# Side-chain preferences at a nanobody interface with a CYTH domain protein

The target is a CYTH domain-containing protein from Bacteroidota, and the sequence used here may represent one domain of it. The modelled binding site brings together strand and loop residues near the N-terminus, a central loop, and the beginning of a later helix.

Target sequence: MRPFEIKFDFPVASSELKISLNAIAELHHSEPYYRVRDFSLTNGEKNNEHHSVLPDQEIKRIKRNGSYVWVHKDSERESDLSIAIGAGIESRIPKQELNKS

The starting binder is a nanobody (VHH) of 121 residues: QVQLVESGGGSVQAGGSLRLSCAASGYTDNILAMAWFRQAPGKGDERVAVIILGVGKTNYADSVKGRFTISQDNAKNTVYLQMNSLKPEDTALYYCASPGLYDFRGDFANWGQGTQVTVSS

The two are predicted to dock like this:
Amino acid sequence: MRPFEIKFDFPVASSELKISLNAIAELHHSEPYYRVRDFSLTNGEKNNEHHSVLPDQEIKRIKRNGSYVWVHKDSERESDLSIAIGAGIESRIPKQELNKS
Amino acid sequence: QVQLVESGGGSVQAGGSLRLSCAASGYTDNILAMAWFRQAPGKGDERVAVIILGVGKTNYADSVKGRFTISQDNAKNTVYLQMNSLKPEDTALYYCASPGLYDFRGDFANWGQGTQVTVSS
Repeated sequence: MRPFEIKFDFPVASSELKISLNAIAELHHSEPYYRVRDFSLTNGEKNNEHHSVLPDQEIKRIKRNGSYVWVHKDSERESDLSIAIGAGIESRIPKQELNKS
Repeated sequence: QVQLVESGGGSVQAGGSLRLSCAASGYTDNILAMAWFRQAPGKGDERVAVIILGVGKTNYADSVKGRFTISQDNAKNTVYLQMNSLKPEDTALYYCASPGLYDFRGDFANWGQGTQVTVSS
């Protein structure tokens, strides 16, 4: 239940540029999904008076076709964003613990 | 929804300069990057320049490096394209775009209608 910091990045527009982000992830207390909030640019301008550069995300790890994927909670759609956030969570949470959900 | 509106196009002689603007409105809090594209007559789209907003990192097509500069206005949701040393080959419809919230790698989700740039000999 304890919130934890994640870091992740992903490429932009098939260019050499990447967006690097920090966020806070928290496993929901009763359902198997993460609420991810307080997004900030890792190398960006310090706090442009907004608390978060992206809206809160709700993502979950599900088993699909014999392997695990990270998807948005409501749509169950996989996206570049859900994949990147998922990688950030996996760097903080052991796979054994992720599979218990 | 995000709306993107370009301005600043026009006709100019070779060697001249123009500055294009791209104003974003609507749900703009999620815009992390902006790009300029151009489409010349009878040709496909070319990505001209990209900027990561807030960070200011940029990338340019080889055809415009050293001549074009993408920049942003931190006080406004506006991105600029300063075009110097213009050539007839730069004649095109110029339009801005931003990636969607979820899929940053693929096609851009939001597109402007474009502003025409015509460079005469």

Numbering runs sequentially along each chain and follows no antibody scheme. Every structure and outcome reflects how a prediction model sees the interface, and none comes from an experiment.

In the starting complex, the binder's CDR1 and CDR2 rest on hydrophobic target residues, including V12, L17, I19 and L54, while CDR3 reaches from target F10 and A13 to D80 and L81. Each variant is made from the parent sequence, meaning the best design so far, and replaces it only by improving on it. All mutations are in the binder.

## CDR1 and the hydrophobic patch

The first variant combines A33L with V50I, and predicted affinity falls. In the parent, A33 of CDR1 lies against target V12, and V50 of CDR2 against target L17. Both replacements add bulk, so crowding is plausible, but the variant cannot be placed reliably on the target and neither mutation can be singled out.

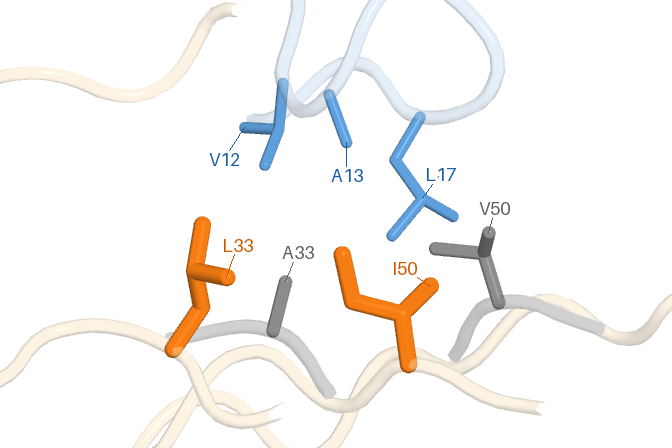
A33L and V50I near target V12, A13 and L17, with old side chains in gray, new ones in orange and target residues in blue. Here and below, any dashes link polar atoms that lie close in one sampled model; the text counts only contacts that most of the models share.

L32M together with R105F is predicted to weaken binding. Binder L32 originally sits among target I19, V53 and L54, while R105 in CDR3 lies along target P11 and D80. Phenylalanine removes a positive charge beside that aspartate, and methionine is more flexible than leucine. Either could matter, although the new pose is too uncertain to tell.

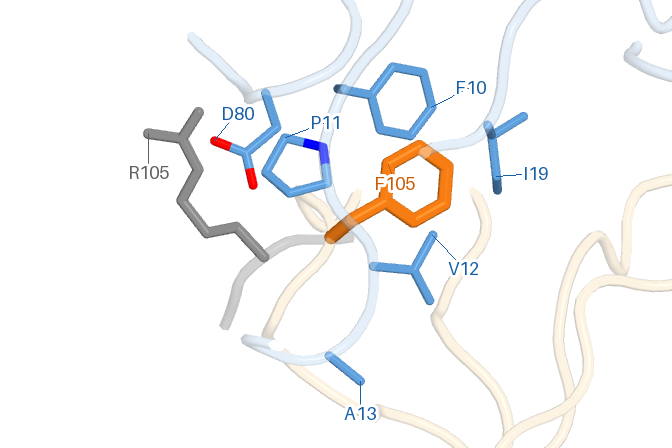
R105F, superimposed on the parent pose, with target F10 to A13, I19 and D80.

With L32D alone, predicted affinity falls sharply. No dependable pose emerges, but the parent suggests a reason: a short, charged side chain replaces a leucine surrounded by aliphatic target residues. Burying a carboxylate there would strip it of water without offering a polar partner.

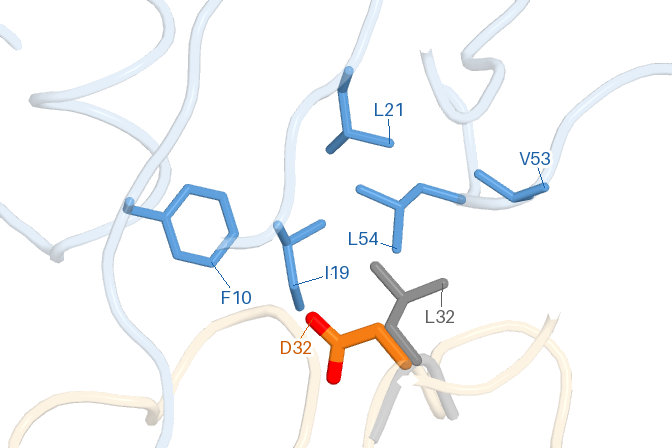
L32D, superimposed on the parent pose, with target F10, I19, L21, V53 and L54.

Pairing L32Y with G106Y lowers predicted affinity. Tyrosine may be too large for the patch that leucine occupies, and G106 in CDR3, which only grazes target D80, may leave little room for a ring. The model settles on no clear arrangement, so both explanations are tentative. The starting design remains the parent sequence.

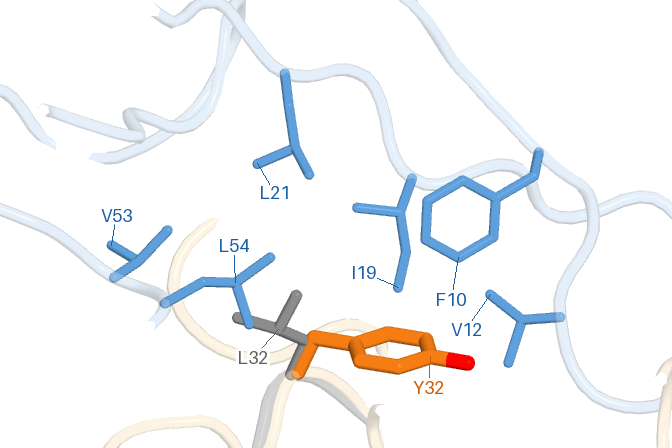
L32Y, superimposed on the parent pose, with target F10, V12, I19, L21, V53 and L54.

## CDR3 and the surface around target D80

A variant carrying I52V and F104R leaves predicted affinity about the same. Valine keeps the contacts of binder I52 with target L17 and I19. The pose shifts, and position 104 trades packing on target F10 and backbone hydrogen bonds to A13 and D80 for packing on E78 and S79, with a salt bridge to E78. Other contacts also rearrange, and gains and losses appear to cancel. Neither mutation is kept.

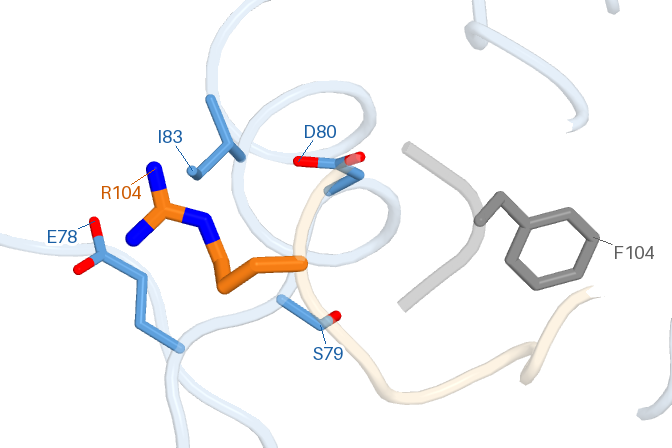
F104R with target E78, S79, D80 and I83, the parent binder superimposed on the new pose.

The single mutation D103S is predicted to strengthen binding. Binder D103 hydrogen bonds to the backbone of target D80, but brings two negative charges close together. Serine is neutral and pairs with D80 backbone to backbone, so relief of repulsion is a likely explanation. The pose also shifts: binder F104 gains target E78 and S79, and binder L32 leaves I19 and V53 for F10. D103S enters the parent sequence.

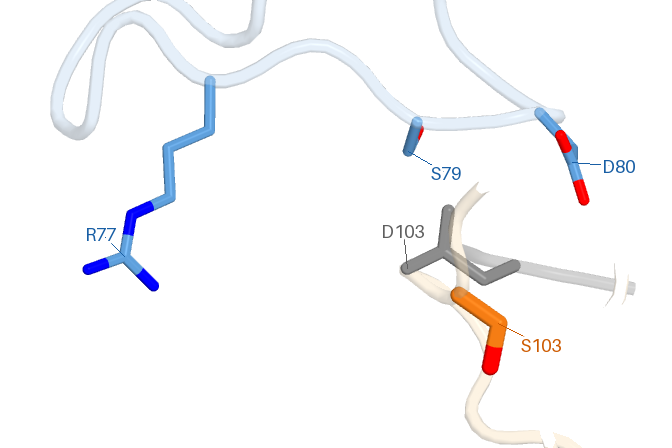
D103S beside target R77, S79 and D80.

Predicted affinity falls when G54Y and S103R are introduced together. Arginine keeps the backbone bond to target D80 and adds a salt bridge to it, packing on F10 and V12, and hydrogen bonds to the backbone of P11 and V12. Position 54 in CDR2 goes from no stable contact to brushing target N47. These added contacts do not explain the loss, which might reflect the cost of confining arginine or of replacing a loop glycine.

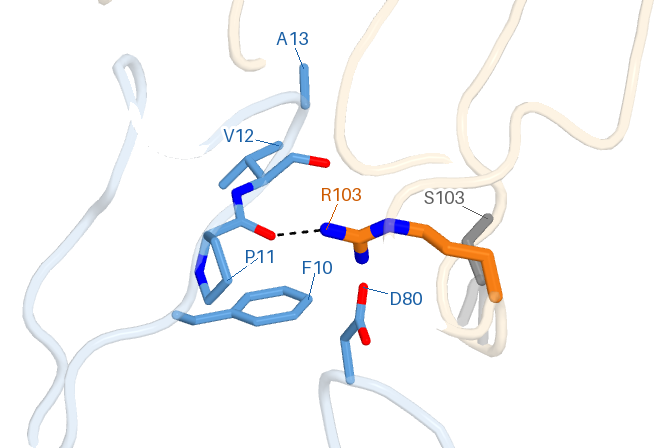
S103R with target F10, P11, V12, A13 and D80.

## The loops over target V12, A13 and L17

Combining L32I with F108Y raises predicted affinity, and both mutations are carried forward. Isoleucine retains target F10 and V12 but loses L54, while tyrosine in CDR3 touches target A13 more lightly than phenylalanine does. Elsewhere, binder R47 gains a hydrogen bond to target S14 and binder L101 reaches F10, as CDR2 gives up some packing on I19 and L17. This comparison alone cannot divide the credit.

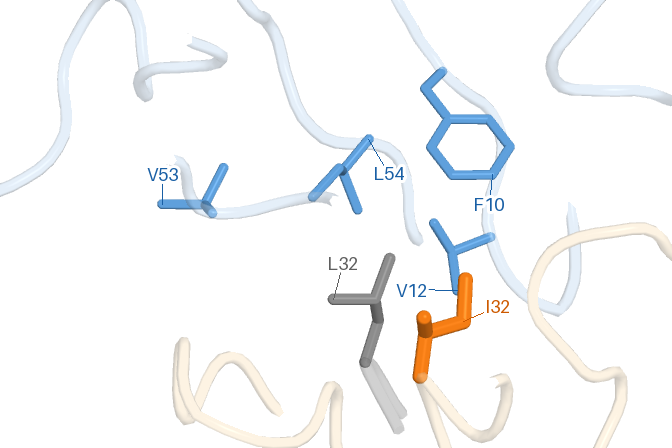
L32I with target F10, V12, V53 and L54.

K57R makes no appreciable difference to predicted binding. Both side chains at this CDR2 position lie against target L17 and hydrogen bond to the backbone of K18, so either long, basic residue seems able to serve. The parent sequence keeps lysine.

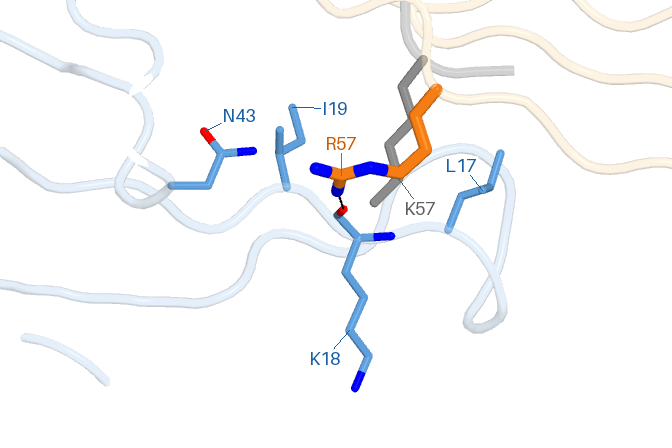
K57R with target L17, K18, I19 and N43.

A33S is predicted to weaken binding. Alanine now only skims target V12, and serine makes similarly faint contact with V12 and A13. The hydroxyl finds no hydrogen bond to the target, which suggests that even a little extra size or polarity is costly in this nonpolar spot.

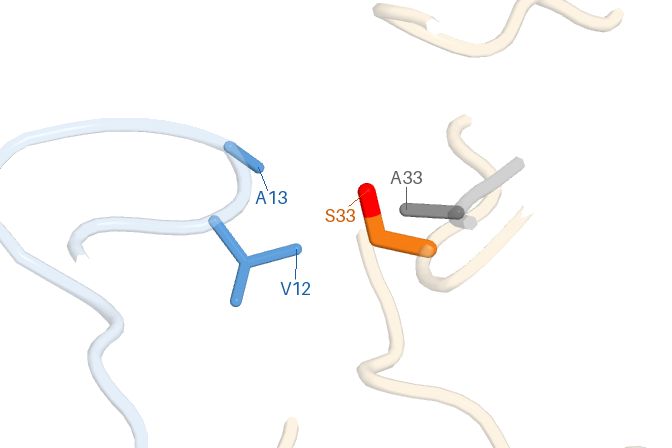
A33S beside target V12 and A13.

The reversion I32L leaves predicted affinity essentially level and is not adopted. Leucine keeps target F10 and V12 and recovers L54. Because the two isomers perform alike when Y108 is present, the earlier joint gain probably owes more to F108Y, although that residue's faint contact with target A13 does not show why.

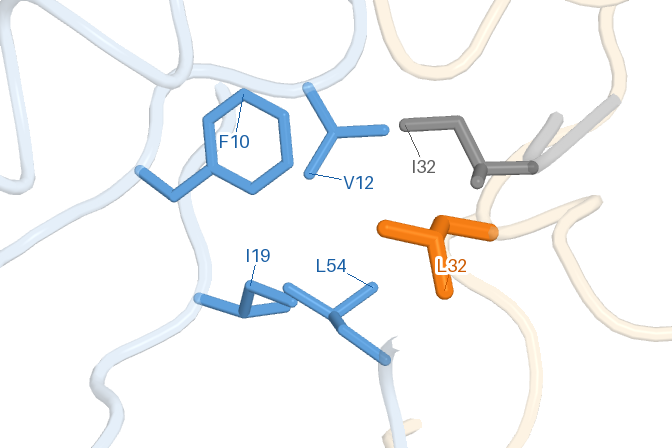
I32L with target F10, V12, I19 and L54.

With I52Q, predicted affinity falls. The parent isoleucine spans target V12 and L17, whereas glutamine holds only L17. A polar amide appears to cover this surface less well than a branched hydrocarbon, consistent with the earlier tolerance of valine alongside F104R.

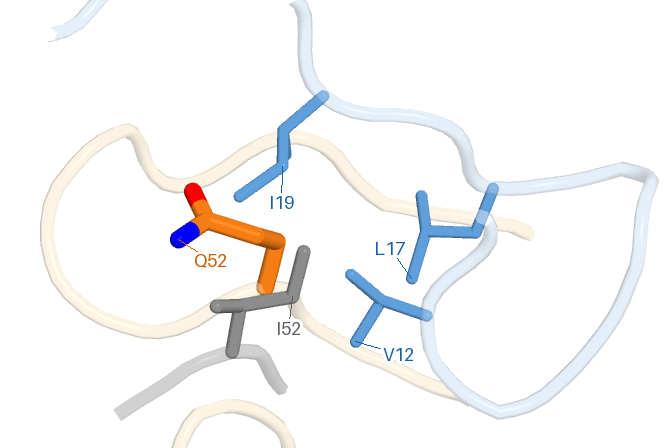
I52Q with target V12, L17 and I19.

The A33I variant has lower predicted affinity than its parent. Isoleucine packs against target V12 and A13, but binder I52 exchanges V12 for I19, and binder K57 loses its hydrogen bond to the K18 backbone. Added bulk at position 33 seems to gain local contact by disturbing the seating of CDR2.

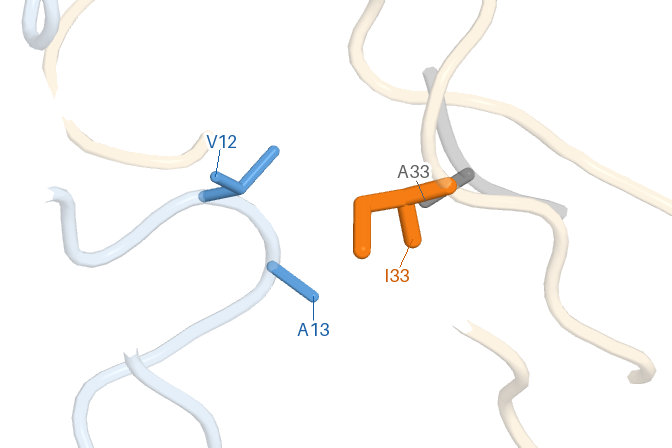
A33I beside target V12 and A13.

## CDR3 between the target's N-terminal loop and helix

Together, S103E and F104H are predicted to weaken binding. Glutamate preserves the backbone bond to target D80 and forms a salt bridge with R77, but returns a negative charge to the neighbourhood of D80. Histidine only brushes target E78, S79 and I83, against which phenylalanine packs. Repulsion, poorer packing or both may outweigh the new ion pair.

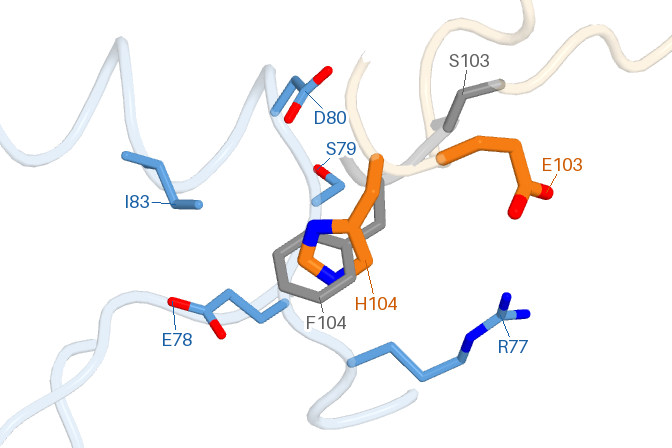
S103E and F104H with target R77, E78, S79, D80 and I83.

Predicted affinity also falls for L101I with S103N. Binder L101 contacts target F10, P55 and L81, and isoleucine, which branches nearer the backbone, no longer reaches F10. Asparagine makes the same backbone bond to target D80 as serine and adds nothing evident. The lost packing may contribute, but the two effects are not separated.

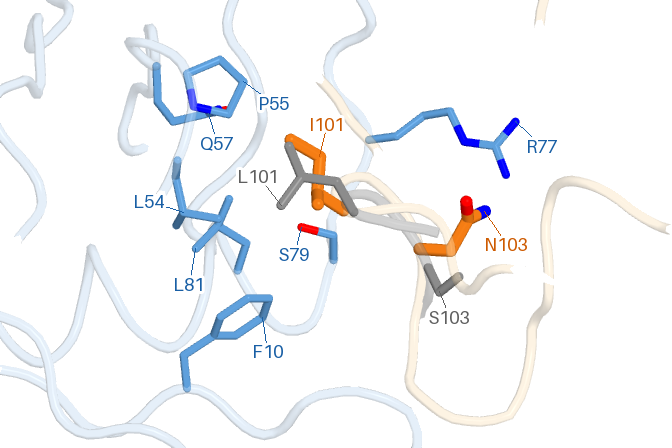
L101I and S103N with target F10, L54, P55, Q57, R77, S79 and L81.

With P99Y, predicted affinity rises. Proline contacts only target A13, whereas tyrosine lies against V12, A13 and D80 and hydrogen bonds to D80. A ring with a polar tip plausibly suits this position because it can link the nonpolar loop to the acidic helix residue. Binder L101 meanwhile exchanges its packing on target F10 and L81 for a backbone hydrogen bond to S79, and binder I32 and N59 gain L54 and L17, respectively. Y99 joins the parent sequence.

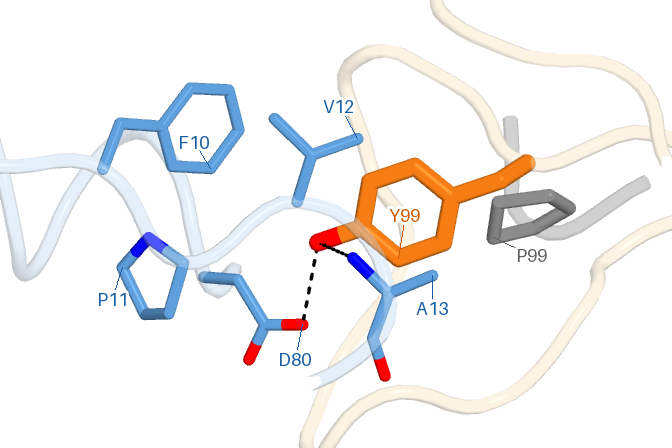
P99Y with target F10, P11, V12, A13 and D80.

F104R, now tested alone, leaves predicted binding about unchanged. Arginine keeps the packing on target E78 and S79, loses I83 and adds a salt bridge to E78. The ion pair apparently compensates for the lost hydrophobic contact, and the parent retains F104.

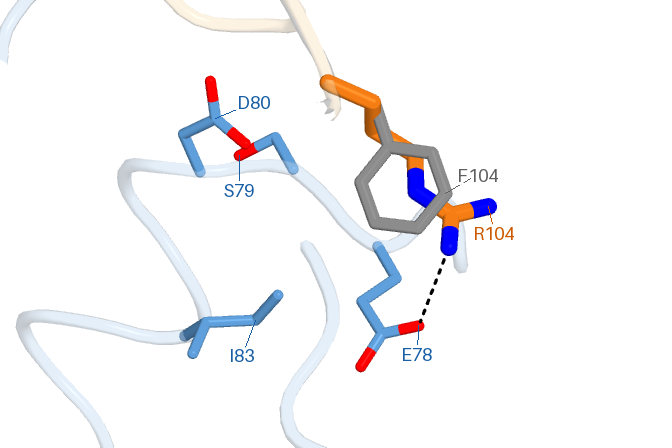
F104R with target E78, S79, D80 and I83.

## CDR1 and the CDR3 backbone contact

Predicted affinity holds steady with N30D. In the current pose, neither asparagine nor aspartate at this CDR1 position makes a lasting contact with the target, so the new charge probably stays in solvent. The mutation is not retained.

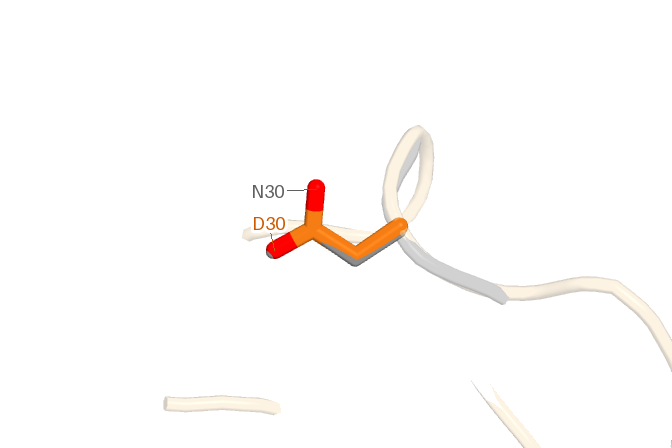
N30D, with no target residue near enough to be drawn.

A33M combined with S103N is predicted to weaken binding greatly. Methionine presses against target V12 and A13, where alanine makes only glancing contact with V12. Asparagine keeps the backbone bond to target D80, but binder L101 loses its hydrogen bond to S79. Crowding at position 33 would fit the other substitutions there, although S103N also appears in an earlier unfavorable pair and may share responsibility.

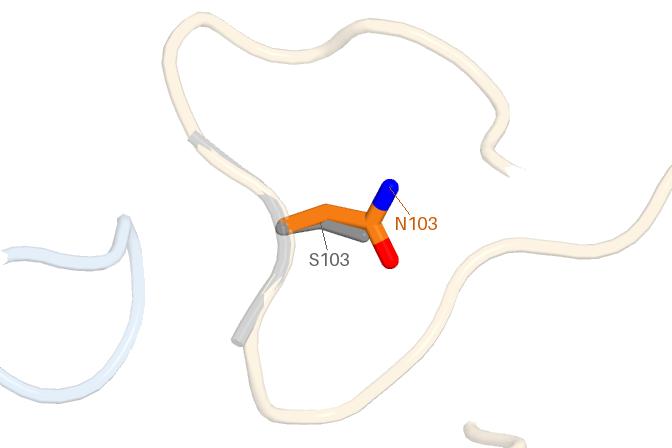
S103N, shown without target residues because none is close enough to be drawn.

## The interface as a whole

The best design carries L32I, P99Y, D103S and F108Y. Its predicted affinity is far higher than that of the starting nanobody, and its interface is modelled with confidence.

Final sequence: QVQLVESGGGSVQAGGSLRLSCAASGYTDNIIAMAWFRQAPGKGDERVAVIILGVGKTNYADSVKGRFTISQDNAKNTVYLQMNSLKPEDTALYYCASYGLYSFRGDYANWGQGTQVTVSS

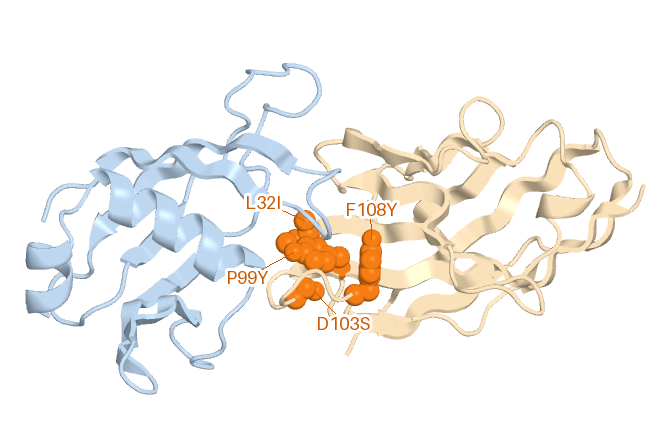
The final complex, with the target in pale blue, the binder in pale orange and the side chains that differ from the start as orange spheres.

The predictions favor a CDR3 organized around target D80, which forms hydrogen bonds with binder Y99 and the backbones of S103, R105 and G106. Tyrosine at 99 and serine at 103 each improve predicted binding as single mutations. Position 103 appears to suit a small, neutral residue, though glutamate, asparagine and arginine are tested only alongside other changes. Position 104 accepts phenylalanine or arginine against target E78 and S79. Tyrosine is the likely preference at 108, while binder L101 and Y102 cover target P55 and H72.

Over the hydrophobic surface formed by target F10, V12, L17 and L54, the predictions favor branched aliphatic side chains: leucine or isoleucine at binder position 32, and isoleucine or possibly valine at 52. Lysine and arginine serve equally at 57, reaching the backbone of target K18. Position 33 is best left as alanine, since every variant with a larger residue there fares worse. The changes to avoid, on these predictions, are an acidic residue at 32 or 103, a polar amide at 52, and added bulk at 33, even when it creates new contacts.